Mutations in a nanobody directed at a DUF1573 domain-containing protein

The target is a DUF1573 domain-containing protein from Bacteroidota, or possibly one domain of it. Its sequence is: MDFNNNADQMEAAATPEFSGPTTSISFTKTNHDFGTLKEGIRVNEKFKFTNTGSEPLIITNAKGSCGCTVPDYPRNPIPPGGTGEIVVEYNSTNRSGNVTNTVTITANTQPAETTLRISANVVKES

The site consists mostly of proline-rich loops beside a short stretch of strand. The binder is a 126-residue nanobody, numbered sequentially along the chain, with the starting sequence: QVQLVESGGGLVQPGGSLRLSCAASGSILNILWKGWYRQAPGKQRELVAHITQGGETYYADSVKGRFTISRDNAKNTVYLQMNSLKPEDTAVYYCNEWRLKRDPKDPGKPKLYWSWGQGTQVTVSS

All structures and outcomes described here are model predictions, not experimental measurements.

Initially, the binder's CDR3 lies across target F18, P21, I58, T60 and N61, while CDR1 and CDR2 cover target P56, P77, P79 and P80. Framework residues Y37 and R45 engage target E55. Each trial mutates the best design so far and is compared with it, and mutations carry forward only where stated.

Trial 1 makes L100H and G108R in CDR3, where L100 rests against target T60 and the G108 backbone hydrogen-bonds to target N61. The pair is computed to be unfavorable. No reliable pose emerges, so neither mutation can be singled out.

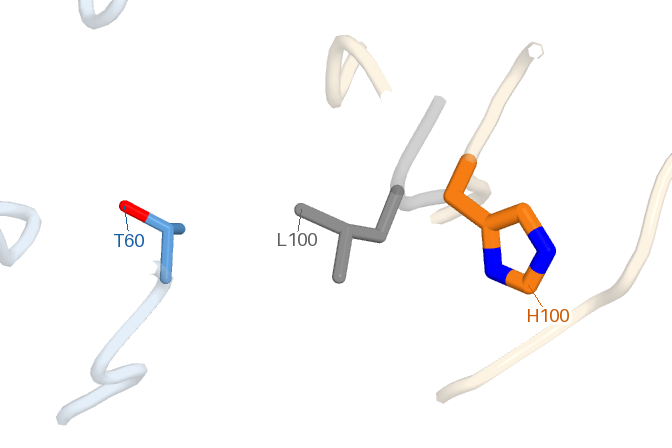
L100H beside target T60, overlaid on the earlier pose, with the old side chain gray, the new one orange and the target blue. These views use one predicted model apiece and draw its polar contacts as dashes; the discussion ignores those that don't recur across predictions.

Trial 2 combines L100N, G108S and Y113K, at CDR3 positions touching target T60, N61 and T15, respectively. This set is also computed to be unfavorable, and its placement is uncertain. Both polar replacements of L100 accompany a setback, which suggests a preference for a nonpolar side chain there.

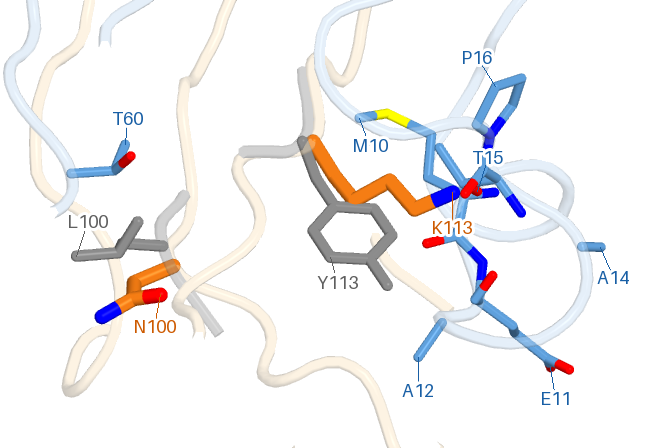
Y113K and L100N overlaid on the earlier pose, near target T15 and T60.

In trial 3, CDR3 receives W98Y and Y113F. W98 contacts target P21 and I58, and Y113 contacts target T15. The change is computed to be about neutral. In a shifted pose, Y98 keeps only I58, F113 grazes target S19, and binder R102 loses its hydrogen bond to target Y73. The contacts do not explain why these losses are tolerated.

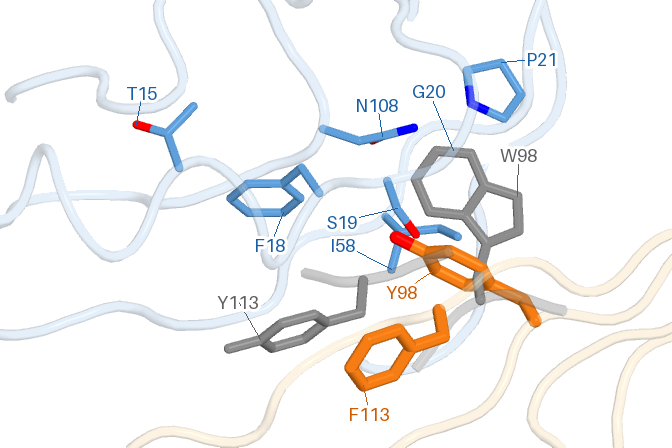
W98Y and Y113F with target T15, S19, P21 and I58.

Trial 4 introduces K109R and W114F in CDR3. K109 lightly touches target E17, while W114 lies against target M10, S19 and G20. The result is computed to be favorable, and both mutations are kept. The binder shifts, bringing F114 onto target P21, W98 onto target F18 and R109 just within reach of target A14. The smaller ring may let CDR3 settle onto this nonpolar patch, though its effect is not isolated.

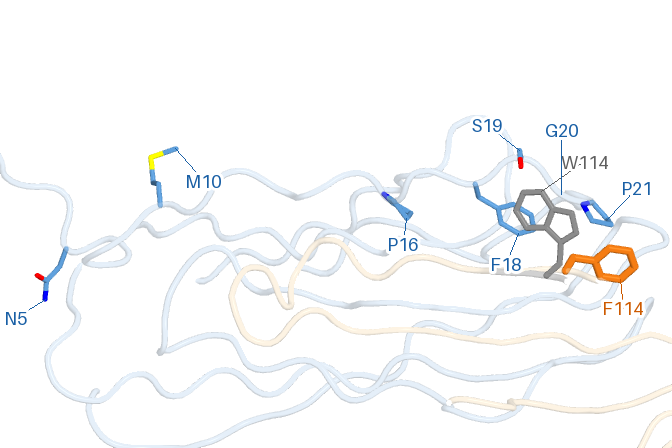
W114F among target M10, F18, S19, G20 and P21.

Trial 5 makes G54D and Y58W in CDR2 and G108N in CDR3. G54 has no stable partner, Y58 contacts target P79, and G108 now only grazes target N61. Together they are computed to be favorable and carry forward. W58 spans target P79 and P80, and D54 brushes target N76. N108 hydrogen-bonds to N61 through both backbone and side chain and rests against target K63. Aromatic rings pair well with prolines, so the broader ring, the added hydrogen bonds or both may contribute.

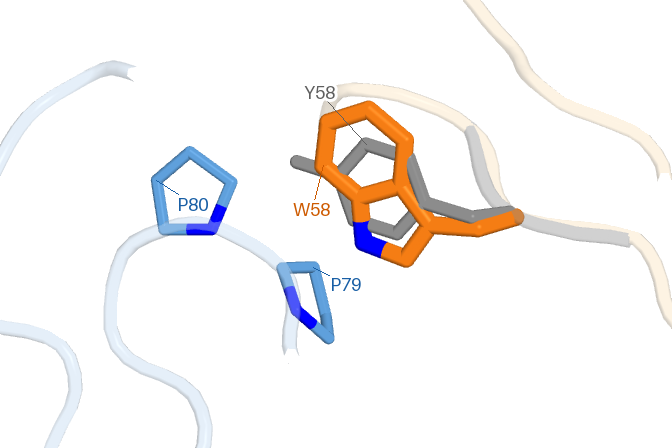
Y58W at target P79 and P80, with the earlier binder overlaid on the new pose.

Trial 6 pairs T52R in CDR2 with N108I in CDR3. T52 sits against target P77, and N108 engages target N61 and K63. The variant is computed to be strongly unfavorable and cannot be placed with confidence. Isoleucine lacks the hydrogen-bonding amide of asparagine, and arginine may be too long for the space beside P77.

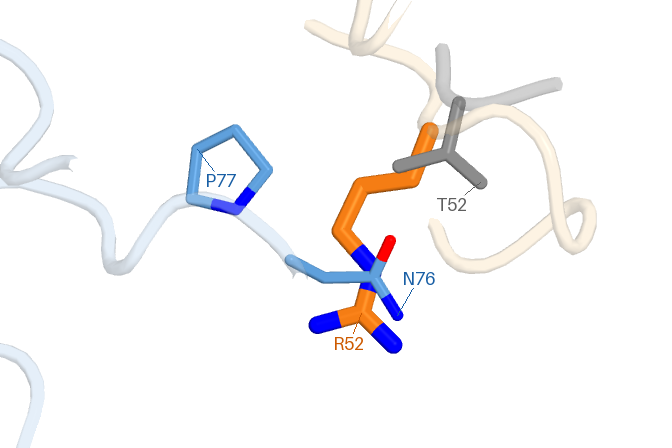
T52R next to target N76 and P77.

Trial 7 tests L32I in CDR1 and F114M in CDR3. L32 skims target I58 and R75, and F114 covers target F18 and P21. These mutations are computed to be unfavorable. As the pose moves, I32 meets I58 more fully, but M114 trades F18 for target G20 and framework L47 leaves target P56. A flexible methionine may fit the F18 patch less well than a phenyl ring.

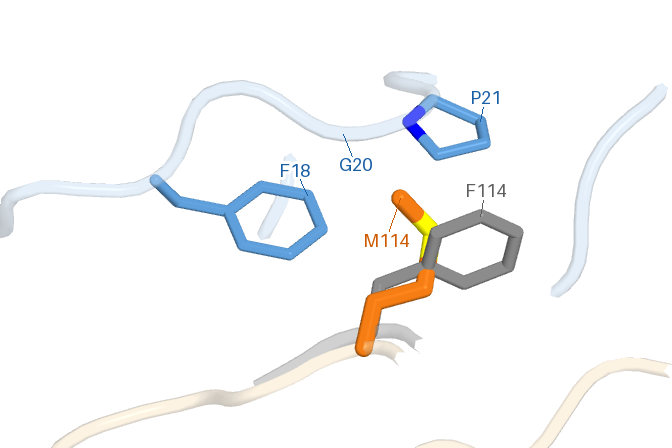
F114M with target F18, G20 and P21, the earlier binder overlaid on the new pose.

In trial 8, T52M and F114D replace a CDR2 contact with target P77 and a CDR3 contact with target F18 and P21. The outcome is computed to be strongly unfavorable. M52 reaches target N76 as well as P77, and D114 hydrogen-bonds to target S19 and G20. However, the pose shifts, breaking the salt bridge from binder R45 to target E55 and the side-chain bond from binder N108 to target N61. The new hydrogen bonds may not repay the cost of placing a charge on a nonpolar patch.

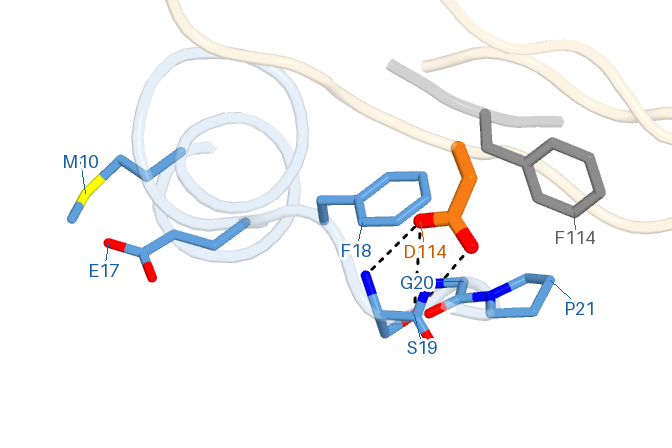
F114D near target F18, S19, G20 and P21.

Trial 9 makes L112Q and S115V in CDR3. L112 lies against target F18 and T60, whereas S115 has no consistent contact. The pair is computed to be highly unfavorable, with no dependable pose. A polar amide beside F18 is a plausible cause, although V115 could also disturb the loop.

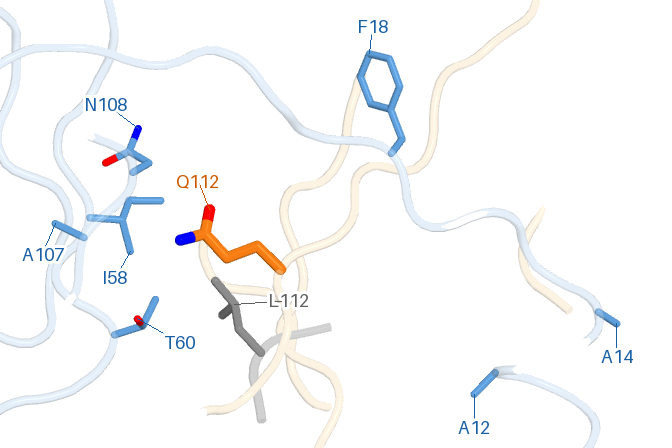
L112Q with target F18, I58 and T60.

Trial 10 places N108W and P110L in CDR3, where N108 engages target N61 and K63 and P110 contacts target T60 and N61. This combination is computed to be unfavorable. W108 finds no lasting partner, L110 only grazes T60, and binder R102 loses its hydrogen bonds to the T60 backbone and target Y73. The bulkier residues probably unseat the loop from the strand.

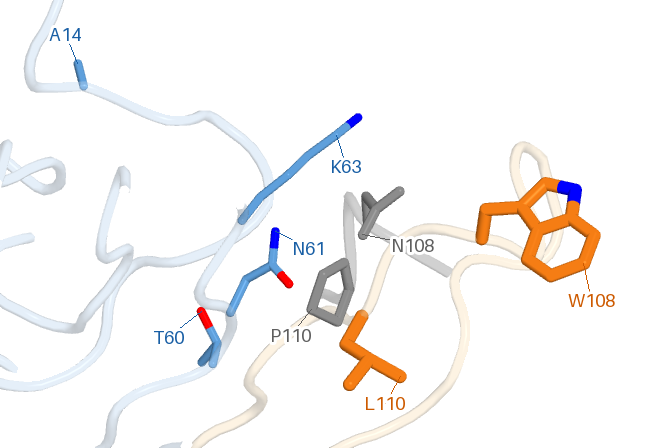
P110L and N108W beside target T60, N61 and K63.

Trial 11 changes CDR3 with R102W, P107S and P110G. R102 hydrogen-bonds to target T60 and Y73 but lies near the like-charged target R75. P107 brushes target N61, and P110 contacts T60 and N61. The set is computed to be unfavorable. In an altered pose, W102 leans on R75 and G110 forms a backbone hydrogen bond with T60, but binder N108 loses target N61 and K63. The lost hydrogen bonds at positions 102 and 108 seem to outweigh any relief of charge repulsion.

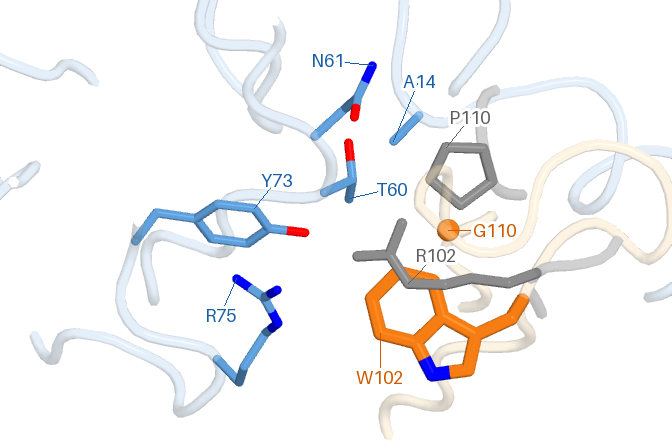
R102W and P110G with target T60, N61, Y73 and R75.

Trial 12 combines E56Y in CDR2 with L112I in CDR3. E56 just reaches target N76, and L112 contacts target F18 and T60. The result is computed to be strongly unfavorable. Y56 makes no stable contact, while I112 keeps both partners. Elsewhere some packing is gained, but binder T52 leaves target P77 and binder N108 leaves target K63. These contacts do not explain so large a drop, although the different branching of isoleucine may matter.

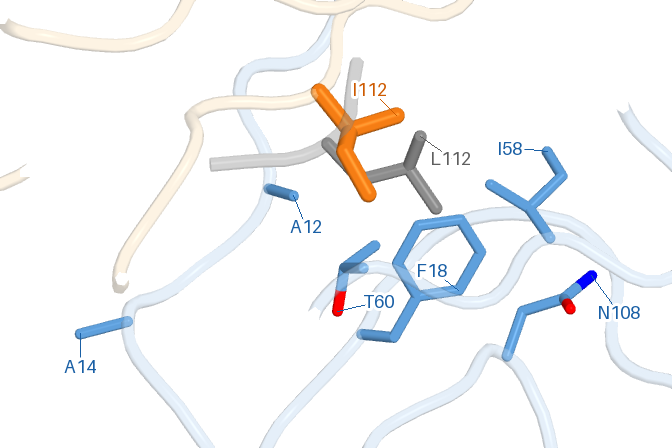
L112I among target F18, I58 and T60.

Trial 13 makes W33L in CDR1 and P107S in CDR3. W33 rests on target P56 and P77, and P107 lightly touches target N61. The pair is computed to be strongly favorable, and both are kept. L33 retains both prolines, while S107 has no steady partner. Binder L32 now presses against target I58 and P77, and binder H50 reaches P56, although T52 loses P77 and N108 loses its side-chain bond to N61. The smaller leucine may let its neighbors close in, but S107 could also help by relaxing CDR3.

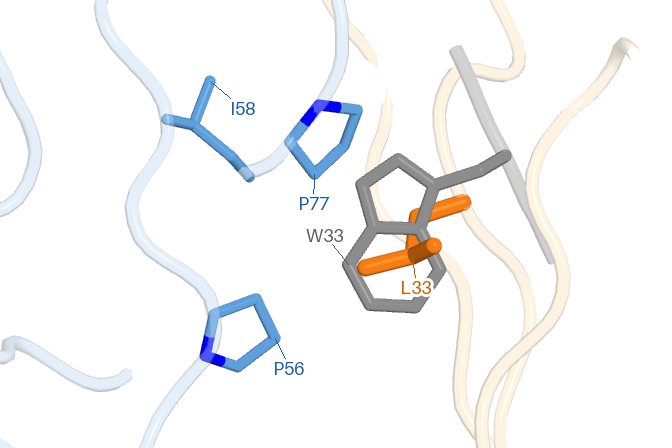
W33L with target P56, I58 and P77.

In trial 14, R109K and P110G alter CDR3 residues that contact target A14 and T60, respectively. The effect is computed to be roughly neutral. The pose shifts, K109 meets target N61, G110 forms a backbone hydrogen bond with T60, and binder N108 bonds to target Y73 and R75. Binder D54 loses a hydrogen bond to target N76, so gains and losses may cancel.

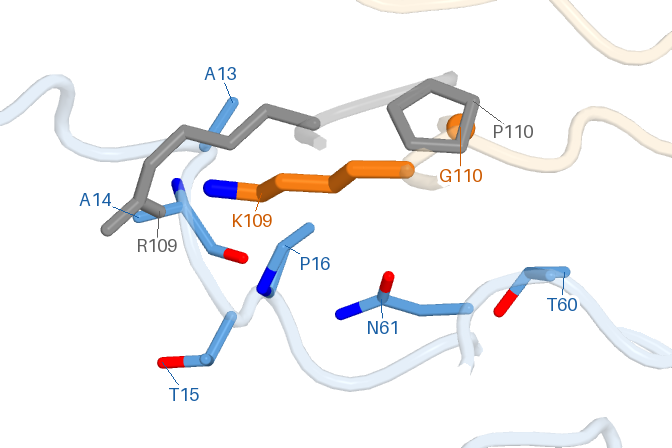
R109K and P110G near target A14, T60 and N61.

Trial 15 introduces L32F in CDR1 and L112T in CDR3. L32 contacts target I58 and P77, and L112 spans target F18, I58 and T60. The variant is computed to be unfavorable. F32 keeps both partners in a shifted pose, but T112 only skims the surface, and binder W98 gives up target F18 and P56 while gaining G20. Threonine is probably too short to fill the space, consistent with a need for the shape of leucine.

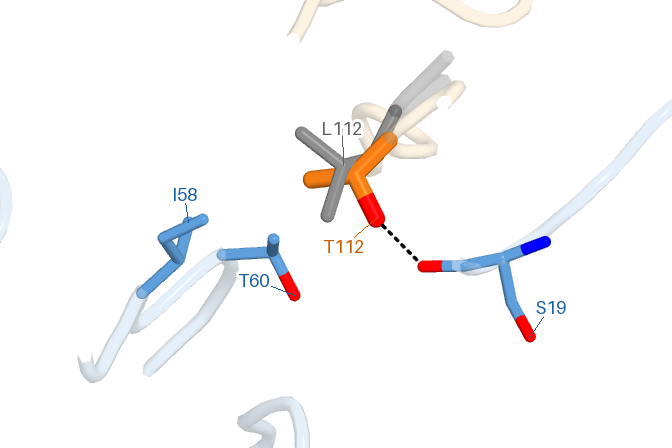
L112T with target S19, I58 and T60, the earlier binder overlaid on the new pose.

Trial 16 makes L33M in CDR1 and D54Y and W58F in CDR2. L33 contacts target P56 and P77, D54 hydrogen-bonds to target N76, and W58 covers target P79 and P80. The three are computed to be about neutral. M33 and F58 keep the same prolines, Y54 lies against N76 in place of the hydrogen bond, and binder T52 regains P77. Preserved coverage of the prolines likely accounts for the tolerance.

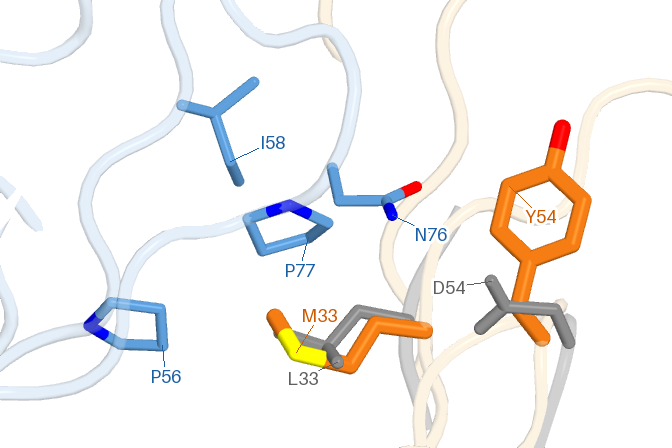
L33M and D54Y with target P56, I58, N76 and P77.

The best design overall comes from trial 13 and carries W33L, G54D, Y58W, P107S, G108N, K109R and W114F. It is computed to be far more favorable than the start, with a confidently predicted interface. Its sequence is: QVQLVESGGGLVQPGGSLRLSCAASGSILNILLKGWYRQAPGKQRELVAHITQDGETWYADSVKGRFTISRDNAKNTVYLQMNSLKPEDTAVYYCNEWRLKRDPKDSNRPKLYFSWGQGTQVTVSS

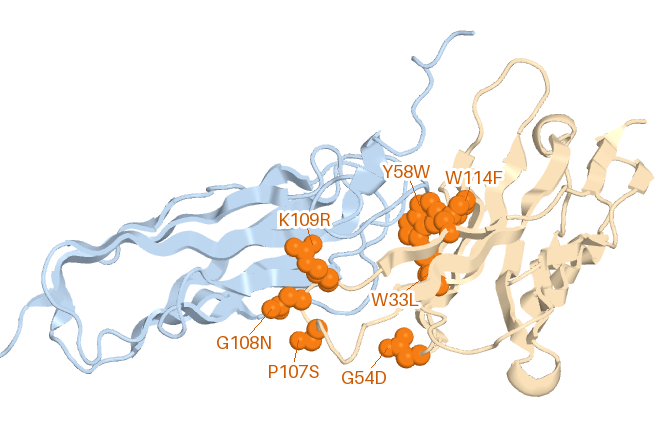
The final complex, with the target pale blue, the binder pale orange and the side chains that differ from the start as orange spheres.

The predictions favor a binder that covers this target's nonpolar patches with closely fitting side chains, although every trial changed several residues and single-position preferences remain inferences. Binder W98, L112 and F114 cover the patch formed by target F18, P21 and I58, with L100 beside target T60. The other prolines suit medium-sized nonpolar residues at binder positions 32 and 33 and an aromatic ring at 58. Hydrogen bonds complete the interface, from binder Y37 to target E55, D54 to target N76, R102 to target T60 and Y73, and the N108 backbone to target N61. The predictions argue against replacing L112, even with isoleucine, and against polar residues at 100, aspartate or methionine at 114, tryptophan at 102, long side chains at 52 and bulky ones at 108.